Antibody variants against a BrnT family toxin: what each substitution does at the interface

The surface this binder covers is a mixed one: two helices, a short loop leading into the first, and parts of neighbouring strands. Greasy side chains sit among acidic and basic ones, so both shape and charge matter. The target is a BrnT family toxin from Alphaproteobacteria, possibly one domain of it; BrnT proteins are the toxin half of a bacterial toxin-antitoxin system. The binder is an antibody Fv. Everything below, structures and outcomes alike, is computed; nothing was measured in a lab.

Target: MYVVKREFSSFDWDENKRQINVEKHGIDFLVAARALSGTHVERRSDQNGECRILAICPETDRLIAVVYTMRDEICRIISARAARKNEREKYRQLLAG
Starting binder, heavy then light chain: VH: QVQLVQSGAEVKKPGSSVKVSCKASGGSFNRLQSSWVRQAPGQGLEWMGSIDVAYGTTNYAQKFQGRVTITADESTSTAYMELSSLRSEDTAVYYCARWSPNLGLHWGQGTLVTVSS VL: DIQMTQSPSSVSASVGDRVTITCRASQGIYNSLNWYQQKPGKAPKLLIYAVGHLESGVPSRFSGSGSGTDFTLTISSLQPEDFATYYCQQELKGYTFGQGTKVEIK

Folding the sequences together gives this model.
Amino acid sequence: MYVVKREFSSFDWDENKRQINVEKHGIDFLVAARALSGTHVERRSDQNGECRILAICPETDRLIAVVYTMRDEICRIISARAARKNEREKYRQLLAG
Amino acid sequence: QVQLVQSGAEVKKPGSSVKVSCKASGGSFNRLQSSWVRQAPGQGLEWMGSIDVAYGTTNYAQKFQGRVTITADESTSTAYMELSSLRSEDTAVYYCARWSPNLGLHWGQGTLVTVSS
Amino acid sequence: DIQMTQSPSSVSASVGDRVTITCRASQGIYNSLNWYQQKPGKAPKLLIYAVGHLESGVPSRFSGSGSGTDFTLTISSLQPEDFATYYCQQELKGYTFGQGTKVEIK
Repeated sequence: MYVVKREFSSFDWDENKRQINVEKHGIDFLVAARALSGTHVERRSDQNGECRILAICPETDRLIAVVYTMRDEICRIISARAARKNEREKYRQLLAG
Repeated sequence: QVQLVQSGAEVKKPGSSVKVSCKASGGSFNRLQSSWVRQAPGQGLEWMGSIDVAYGTTNYAQKFQGRVTITADESTSTAYMELSSLRSEDTAVYYCARWSPNLGLHWGQGTLVTVSS
Repeated sequence: DIQMTQSPSSVSASVGDRVTITCRASQGIYNSLNWYQQKPGKAPKLLIYAVGHLESGVPSRFSGSGSGTDFTLTISSLQPEDFATYYCQQELKGYTFGQGTKVEIK
């Protein structure tokens, strides 16, 4: 994983998936978009030949895991969930914070 | 800094239509959604509808379904709200609003639409 | 559409008071709940998003809590600049607002 600070010009998602993600994980993609715009750590997480990125982002009082892909200049958010134990440890190792 | 500038106040007769514009200018701007909210004198905020500017997909409040049309022109960074079959109870300040992850929610200055006979 | 009901419709309070405003959704909205502040003649200002996350620049005396259908905005120690009308807003399906709560000086 690498420490990243990235400016996104715009965000995109499937609206049905946003609603399902809130129902399943309690995380709105709008919240995930704000978290992605801050300093975070990320790695490639490709699936079925699609370039995906897994980002571990601080979100107020916790760490969240956001999966996104870039389509031109648009950040497409695919899913967002609470970060797993190993993901939280990796974040701390890289950001010492 | 992102700014939303709306068209000027209008006076309309019952049964007519009004089209309010909202131009975005300045800074980086997230075009994820453009929303329209109105507020009658002394009353609360009432969401009318939204458009996903990138895809043109609209979502209208049930109360306004069939009377409201929200559109956007990406080339001019302008959103529009048209409300038809106006009645006196449609007298209100009409706000446009846009959400940005970096800058939060931004509101236009509001457009007073007065409907009187 | 999801209906949002606020209580009370108005509060008369003094500087330093703790103010609590409640908001109830007609169906579950998870944590898709925002709070806005509006002063006369001005556009609304976002205070809190996703139930309890403070917007940048919002003082820590503001807090939000709740889940599902029942939500609360709390001002721990009311300041002169906090006399305004407060609105809850759901954003799960559309963006419907509560009817507002006016916080007035006693």

H: and L: mark the binder's heavy and light chains, numbered sequentially along each chain as shown, not by an antibody scheme. On the target, the modelled patch includes the loop S9 to D14, helix residues E15 to E23 and L30 to R34, and strand residues E59, I74 and R76. The starting design has no reliable modelled placement on it. Each variant is compared with the running best.

1. S to N at position L:32, in CDR-L1. For this variant, the interface with the target is predicted to bind worse, so the serine stays. Neither the old nor the new side chain has a trustworthy position against the target. Asparagine is larger and still polar, but the contacts don't explain the drop.

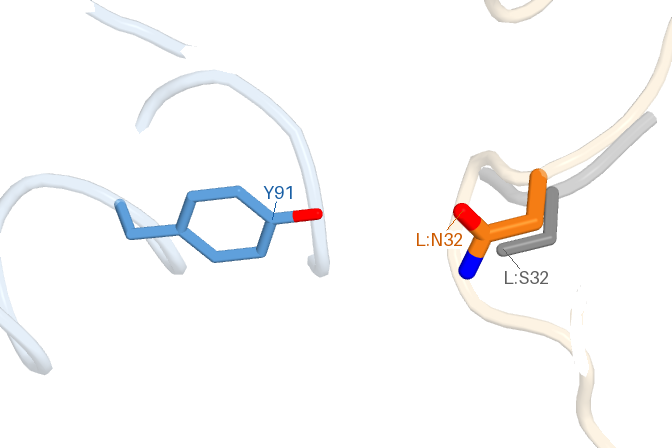
S to N at L:32, with the old binder laid onto the new pose: old side chain gray, new one orange, target residue Y91 blue. Dashes in these pictures mark polar contacts in a single prediction; some don't hold up in repeat predictions, and the text doesn't count them.

2. L to Y at position L:92, in CDR-L3. In the presence of this substitution, predicted binding to the target appears enhanced, and the variant becomes the running best. The leucine has no reliable placement. The tyrosine lies against the target's V22 and E23 and hydrogen-bonds to E23, while its backbone hydrogen-bonds to R18. A plausible reason is that tyrosine offers both an aromatic ring and a polar hydroxyl to a patch that is part greasy, part acidic.

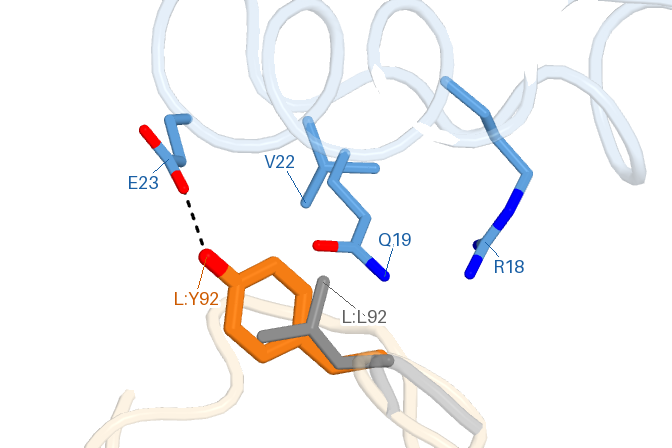
L to Y at L:92, with target residues R18, Q19, V22 and E23.

3. R to Y at position H:31, in CDR-H1, together with W to Y at position H:99, in CDR-H3. Predicted binding by this double variant trails that of the running best by a wide margin, and both changes are dropped. Before, H:R31 rests on the target's S10 and I74, and H:W99 on L30 and A33. Afterwards neither tyrosine can be placed with confidence. The loss of arginine's charge and of tryptophan's larger ring may both hurt, but this pair cannot divide the blame.

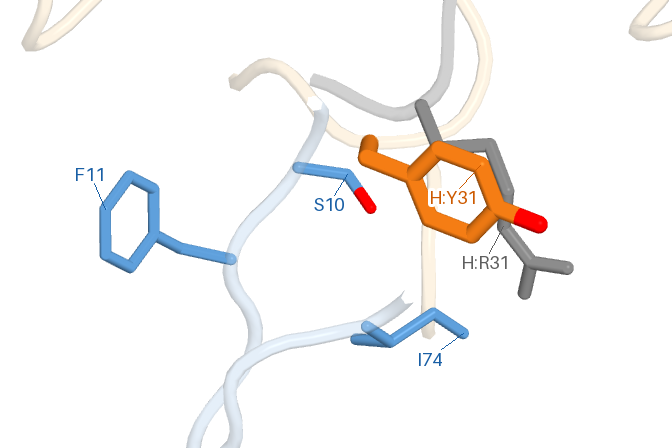
R to Y at H:31, with target residues S10, F11 and I74.

4. H to N at position L:53, in CDR-L2. The calculations indicate that this substitution is neutral toward complex formation with the target, and the histidine is kept. It touches the target's E59 and T60 and hydrogen-bonds to both; asparagine keeps only the hydrogen bond to T60. Both side chains are polar, which may be enough at this spot.

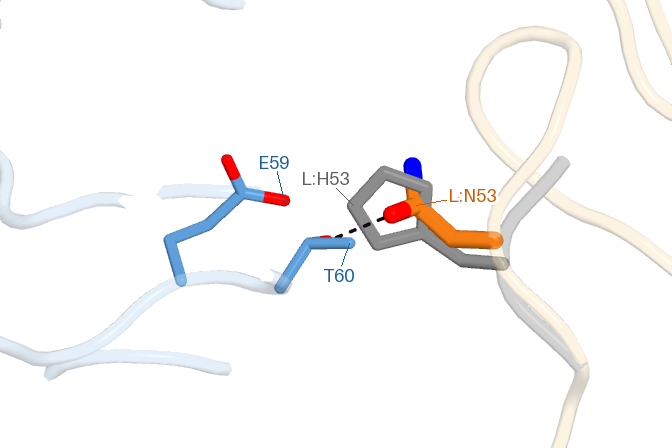
H to N at L:53, with target residues E59 and T60.

5. A to Y at position H:54, in CDR-H2, together with Y to N at position L:92, in CDR-L3. For this double variant, the interface with the target is predicted to bind far worse, and neither change is kept. H:A54 only grazes the target's D12, whereas L:Y92 covers V22 and E23 and bonds to E23 and, through its backbone, R18. Neither replacement has a dependable placement. Asparagine lacks the aromatic ring, a likely handicap, though the bulkier residue at H:54 could be equally responsible.

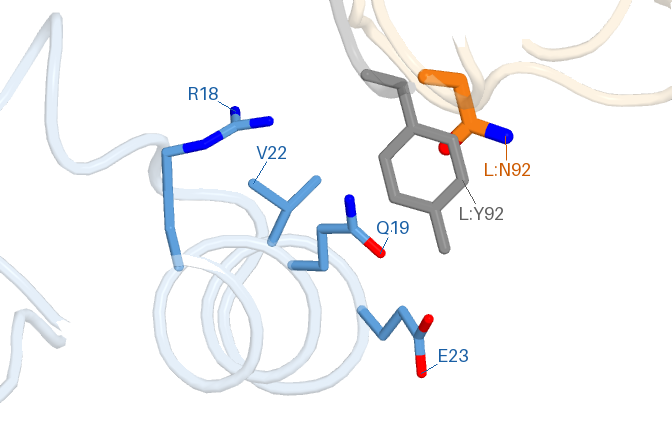
Y to N at L:92, the variant laid onto the earlier design's pose, with target residues R18, Q19, V22 and E23.

6. R to Y at position H:31, now alone. In the presence of this substitution, predicted binding to the target appears diminished, so the arginine stays. Its contacts with the target's S10 and I74 have no reliable counterpart in the variant. Tyrosine carries no positive charge, which may matter beside the acidic loop. This isolates one half of the earlier H:31 and H:99 pair: the change at H:31 is harmful by itself in the predictions, while the one at H:99 remains untested alone.

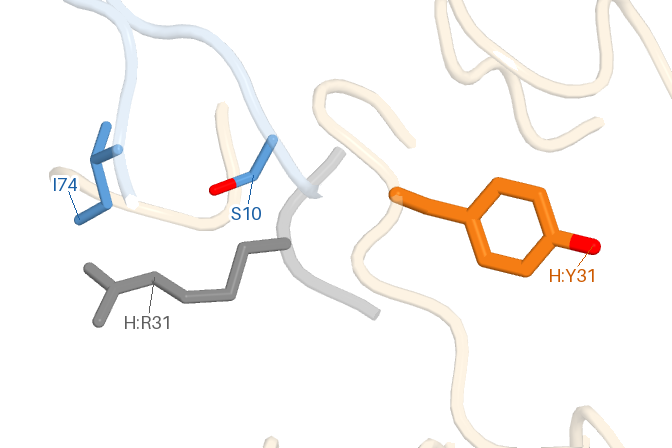
R to Y at H:31, the variant laid onto the earlier design's pose, with target residues S10 and I74.

7. G to Q at position H:104, in CDR-H3. Predicted binding by this variant surpasses that of the running best, and glutamine is carried forward. Yet the glycine merely brushes the target's R34, and the glutamine makes no lasting contact at all. Elsewhere, H:L32 now meets D12, H:Y55 meets D14 and H:L103 meets F11, while H:R31 leaves S10, H:W99 leaves A33 and H:P101 leaves F11. The gain may come through these shifts, but the contacts don't settle it.

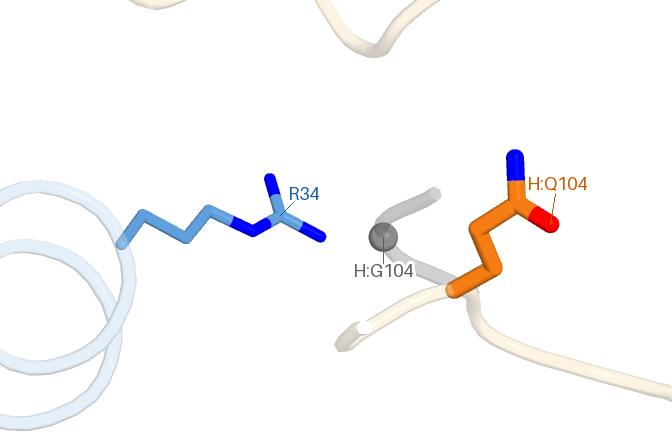
G to Q at H:104, with target residue R34.

8. Y to F at position L:30, in CDR-L1. The calculations indicate that this substitution is neutral toward complex formation with the target; the tyrosine is retained. Both side chains rest against the target's V22 and E23. The two differ only by a hydroxyl, so the aromatic ring probably does most of the work here.

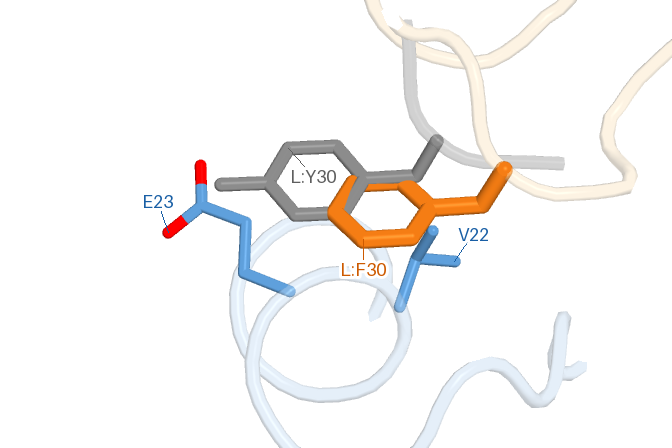
Y to F at L:30, with target residues V22 and E23.

9. L to Q at position H:103, in CDR-H3. For this variant, the interface with the target is predicted to bind worse, and the leucine stays. It nestles against the target's F11, L30, A33 and R34, with a backbone hydrogen bond to R34. Glutamine just grazes R34. Swapping a greasy side chain for a polar one in a largely greasy pocket is the likely cost. H:Y55 gains contact with D12, and L:Y92 moves its backbone hydrogen bond from Q19 to R18, without rescuing the variant.

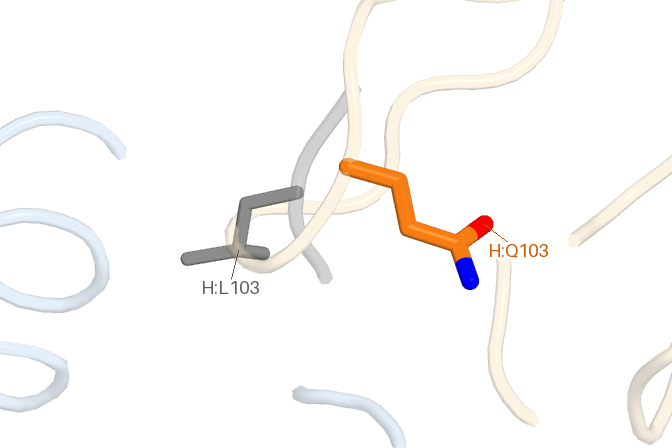
L to Q at H:103, the old binder laid onto the new pose; no target residue is close enough to be drawn.

10. G to N at position L:52, in CDR-L2, together with E to L at position L:91, in CDR-L3. In the presence of both substitutions, predicted binding to the target appears enhanced, and both are carried forward. Position L:52 has no stable target contact before or after. L:E91 holds the target's R18 through its backbone but sits near D28, also negative. Leucine keeps the backbone bond and removes that repulsion, a plausible benefit, though the pair is not separated. H:D52 also gains contact with E15.

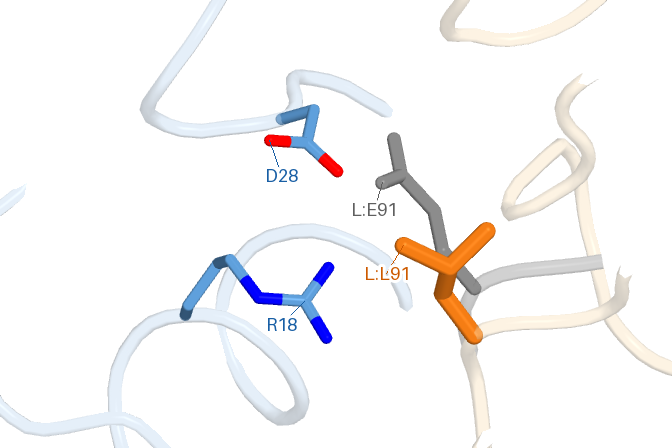
E to L at L:91, with target residues R18 and D28.

11. Y to R at position L:95, in CDR-L3. Predicted binding by this variant trails that of the running best, so the tyrosine stays. It hydrogen-bonds to the target's E15. Arginine forms a salt bridge with E15 but also comes close to R18, another positive charge, and that repulsion may offset the gain. New contacts from H:R31 to I74 and L:H53 to T60 do not compensate.

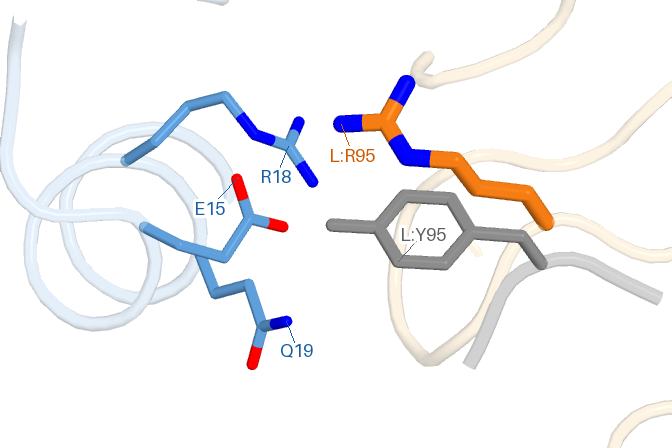
Y to R at L:95, with target residues E15, R18 and Q19.

12. L to S at position H:32, in CDR-H1, together with Y to S at position L:30, in CDR-L1. The calculations indicate that this pair disfavors complex formation with the target, and both are dropped. H:L32 sits against the target's D12 and W13, L:Y30 against V22 and E23. The serines scarcely reach: D12 and W13 for one, V22 and G26 for the other. Both are smaller and less greasy, a likely reason, but the shares are unknown. H:L103 gains W13 and L:Y92 gains V22, while H:A54 loses D12.

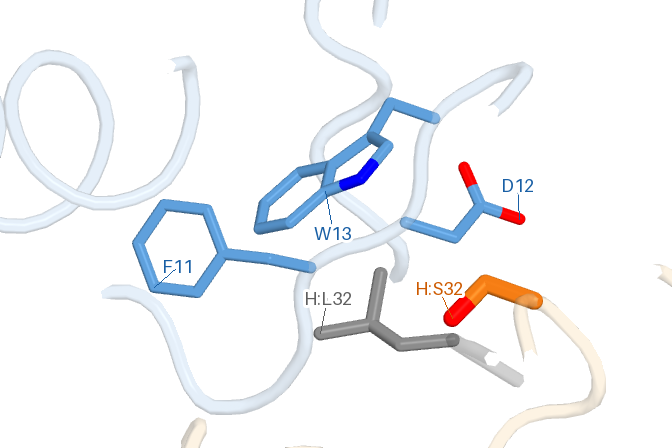
L to S at H:32, with target residues F11, D12 and W13.

13. R to I at position H:31. For this variant, the interface with the target is predicted to bind far worse, and the arginine stays. In the running best it forms a salt bridge with the target's D12, despite lying near the positive R76. Isoleucine only skims F11. Having no charge, it cannot replace the salt bridge, which probably outweighs any relief near R76. Contacts from H:D52 to E15 and L:Y49 to L30 also disappear.

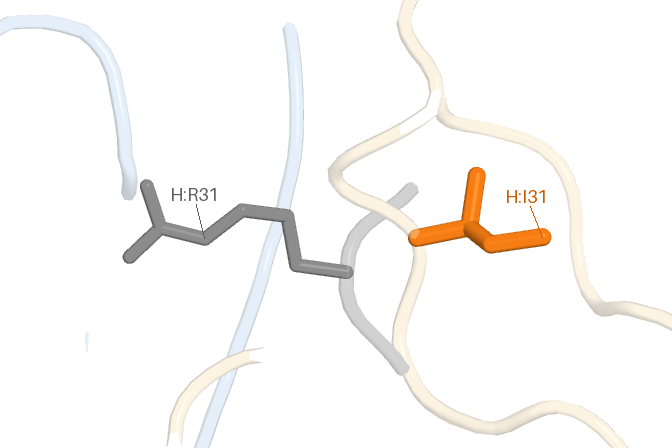
R to I at H:31, the old binder laid onto the new pose; no target residue is close enough to be drawn.

14. L to P at position H:32. In the presence of this substitution, predicted binding to the target appears greatly diminished, and the leucine is kept. Proline still touches the target's D12 but loses W13. Next door, H:R31 shifts onto W13 and gives up its salt bridge with D12. Losing that charge pairing is a likely part of the damage.

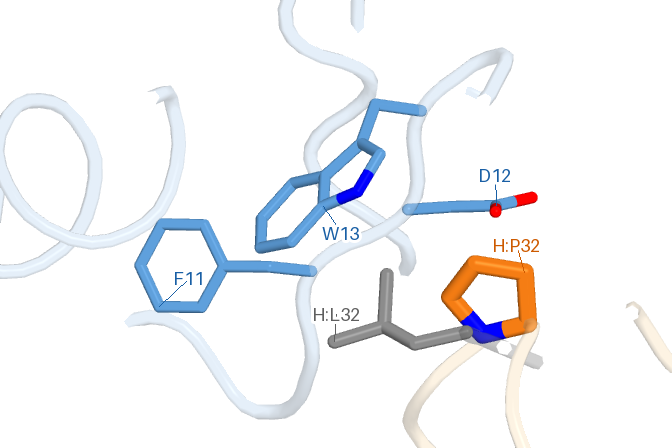
L to P at H:32, with target residues F11, D12 and W13.

15. L to A at position H:32. Predicted binding by this variant trails that of the running best, and the change is not kept. Alanine still meets the target's W13 but no longer D12, and L:H53 loses V31. The smaller side chain probably fills the space less well.

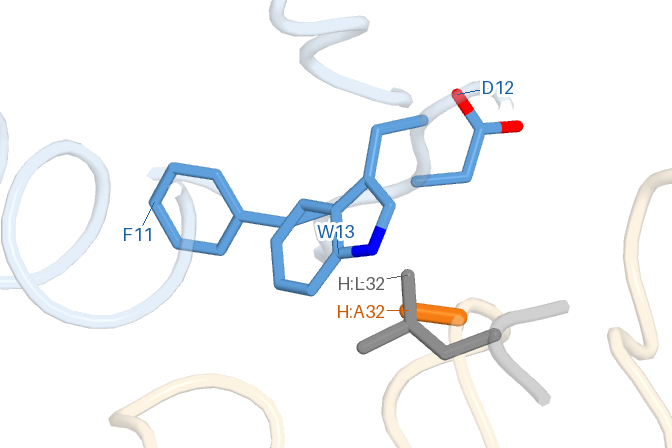
L to A at H:32, with target residues F11, D12 and W13.

16. Y to F at position H:55, in CDR-H2. The calculations indicate that this substitution is neutral toward complex formation with the target, and the tyrosine stays. It lies on the target's D14 and hydrogen-bonds to R76. Phenylalanine loses that bond but spreads over W13, D14 and R76, which may balance the account.

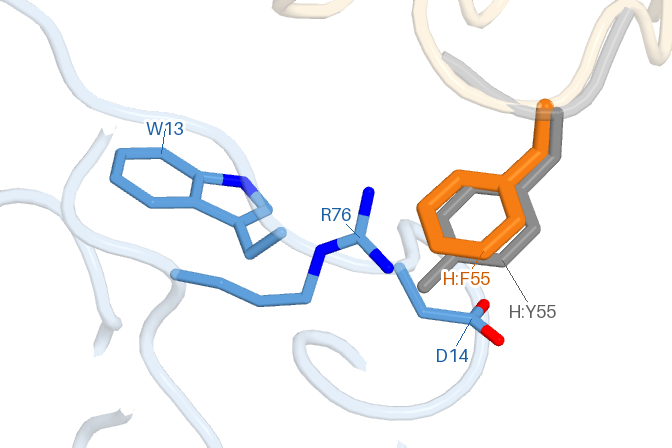
Y to F at H:55, with target residues W13, D14 and R76.

17. P to L at position H:101, in CDR-H3, together with L to Y at position L:91, in CDR-L3. For this double variant, the interface with the target is predicted to bind worse, and neither change is kept. Both H:101 residues touch the target's S10. L:Y91 keeps the backbone bond to R18 and adds contact with R18 and D28, while H:D52 loses E15. The local contacts don't explain the result.

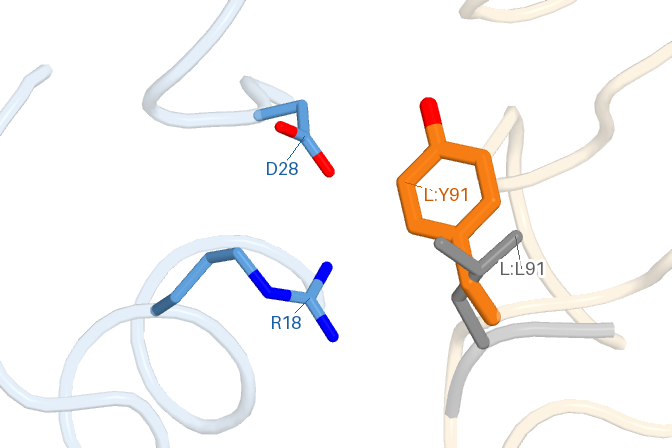
L to Y at L:91, with target residues R18 and D28.

The overall best is therefore the variant from paragraph 10, carrying L:L92Y, H:G104Q, L:G52N and L:E91L. It is predicted to bind far better than the start, with moderate confidence in its modelled interface.

Final binder, heavy then light chain: VH: QVQLVQSGAEVKKPGSSVKVSCKASGGSFNRLQSSWVRQAPGQGLEWMGSIDVAYGTTNYAQKFQGRVTITADESTSTAYMELSSLRSEDTAVYYCARWSPNLQLHWGQGTLVTVSS VL: DIQMTQSPSSVSASVGDRVTITCRASQGIYNSLNWYQQKPGKAPKLLIYAVNHLESGVPSRFSGSGSGTDFTLTISSLQPEDFATYYCQQLYKGYTFGQGTKVEIK

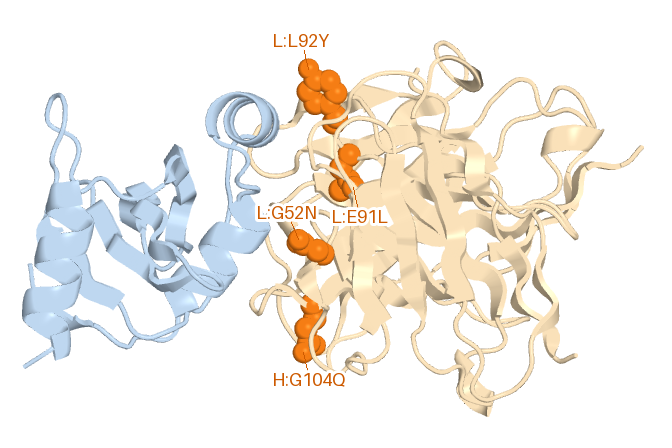
The whole final complex, target pale blue and binder pale orange, with side chains that differ from the start as orange spheres.

What does this target want from a binder? The predictions favor a positive charge at H:31 to pair with the target's D12; tyrosine and isoleucine both fall short. Beside it, H:32 favors leucine against D12 and W13, since alanine and proline each lose ground alone. H:103 favors a greasy side chain over F11, L30 and A33, and polar glutamine does poorly.

On the light chain, tyrosine at L:92 is favored over leucine, and an aromatic ring at L:30 seems sufficient without its hydroxyl. L:95 favors tyrosine near E15; arginine there also meets R18. L:53 and H:55 tolerate the close substitutions tried. Leucine at L:91 avoids a negative charge near D28, but its benefit is tied to the change at L:52. Glutamine at H:104 helps for reasons the contacts leave open, and tryptophan at H:99 is worth keeping, though its replacement was never tried alone.

The things to avoid are uncharged residues at H:31, trimmed or rigid ones at H:32, and side chains that place like charges together.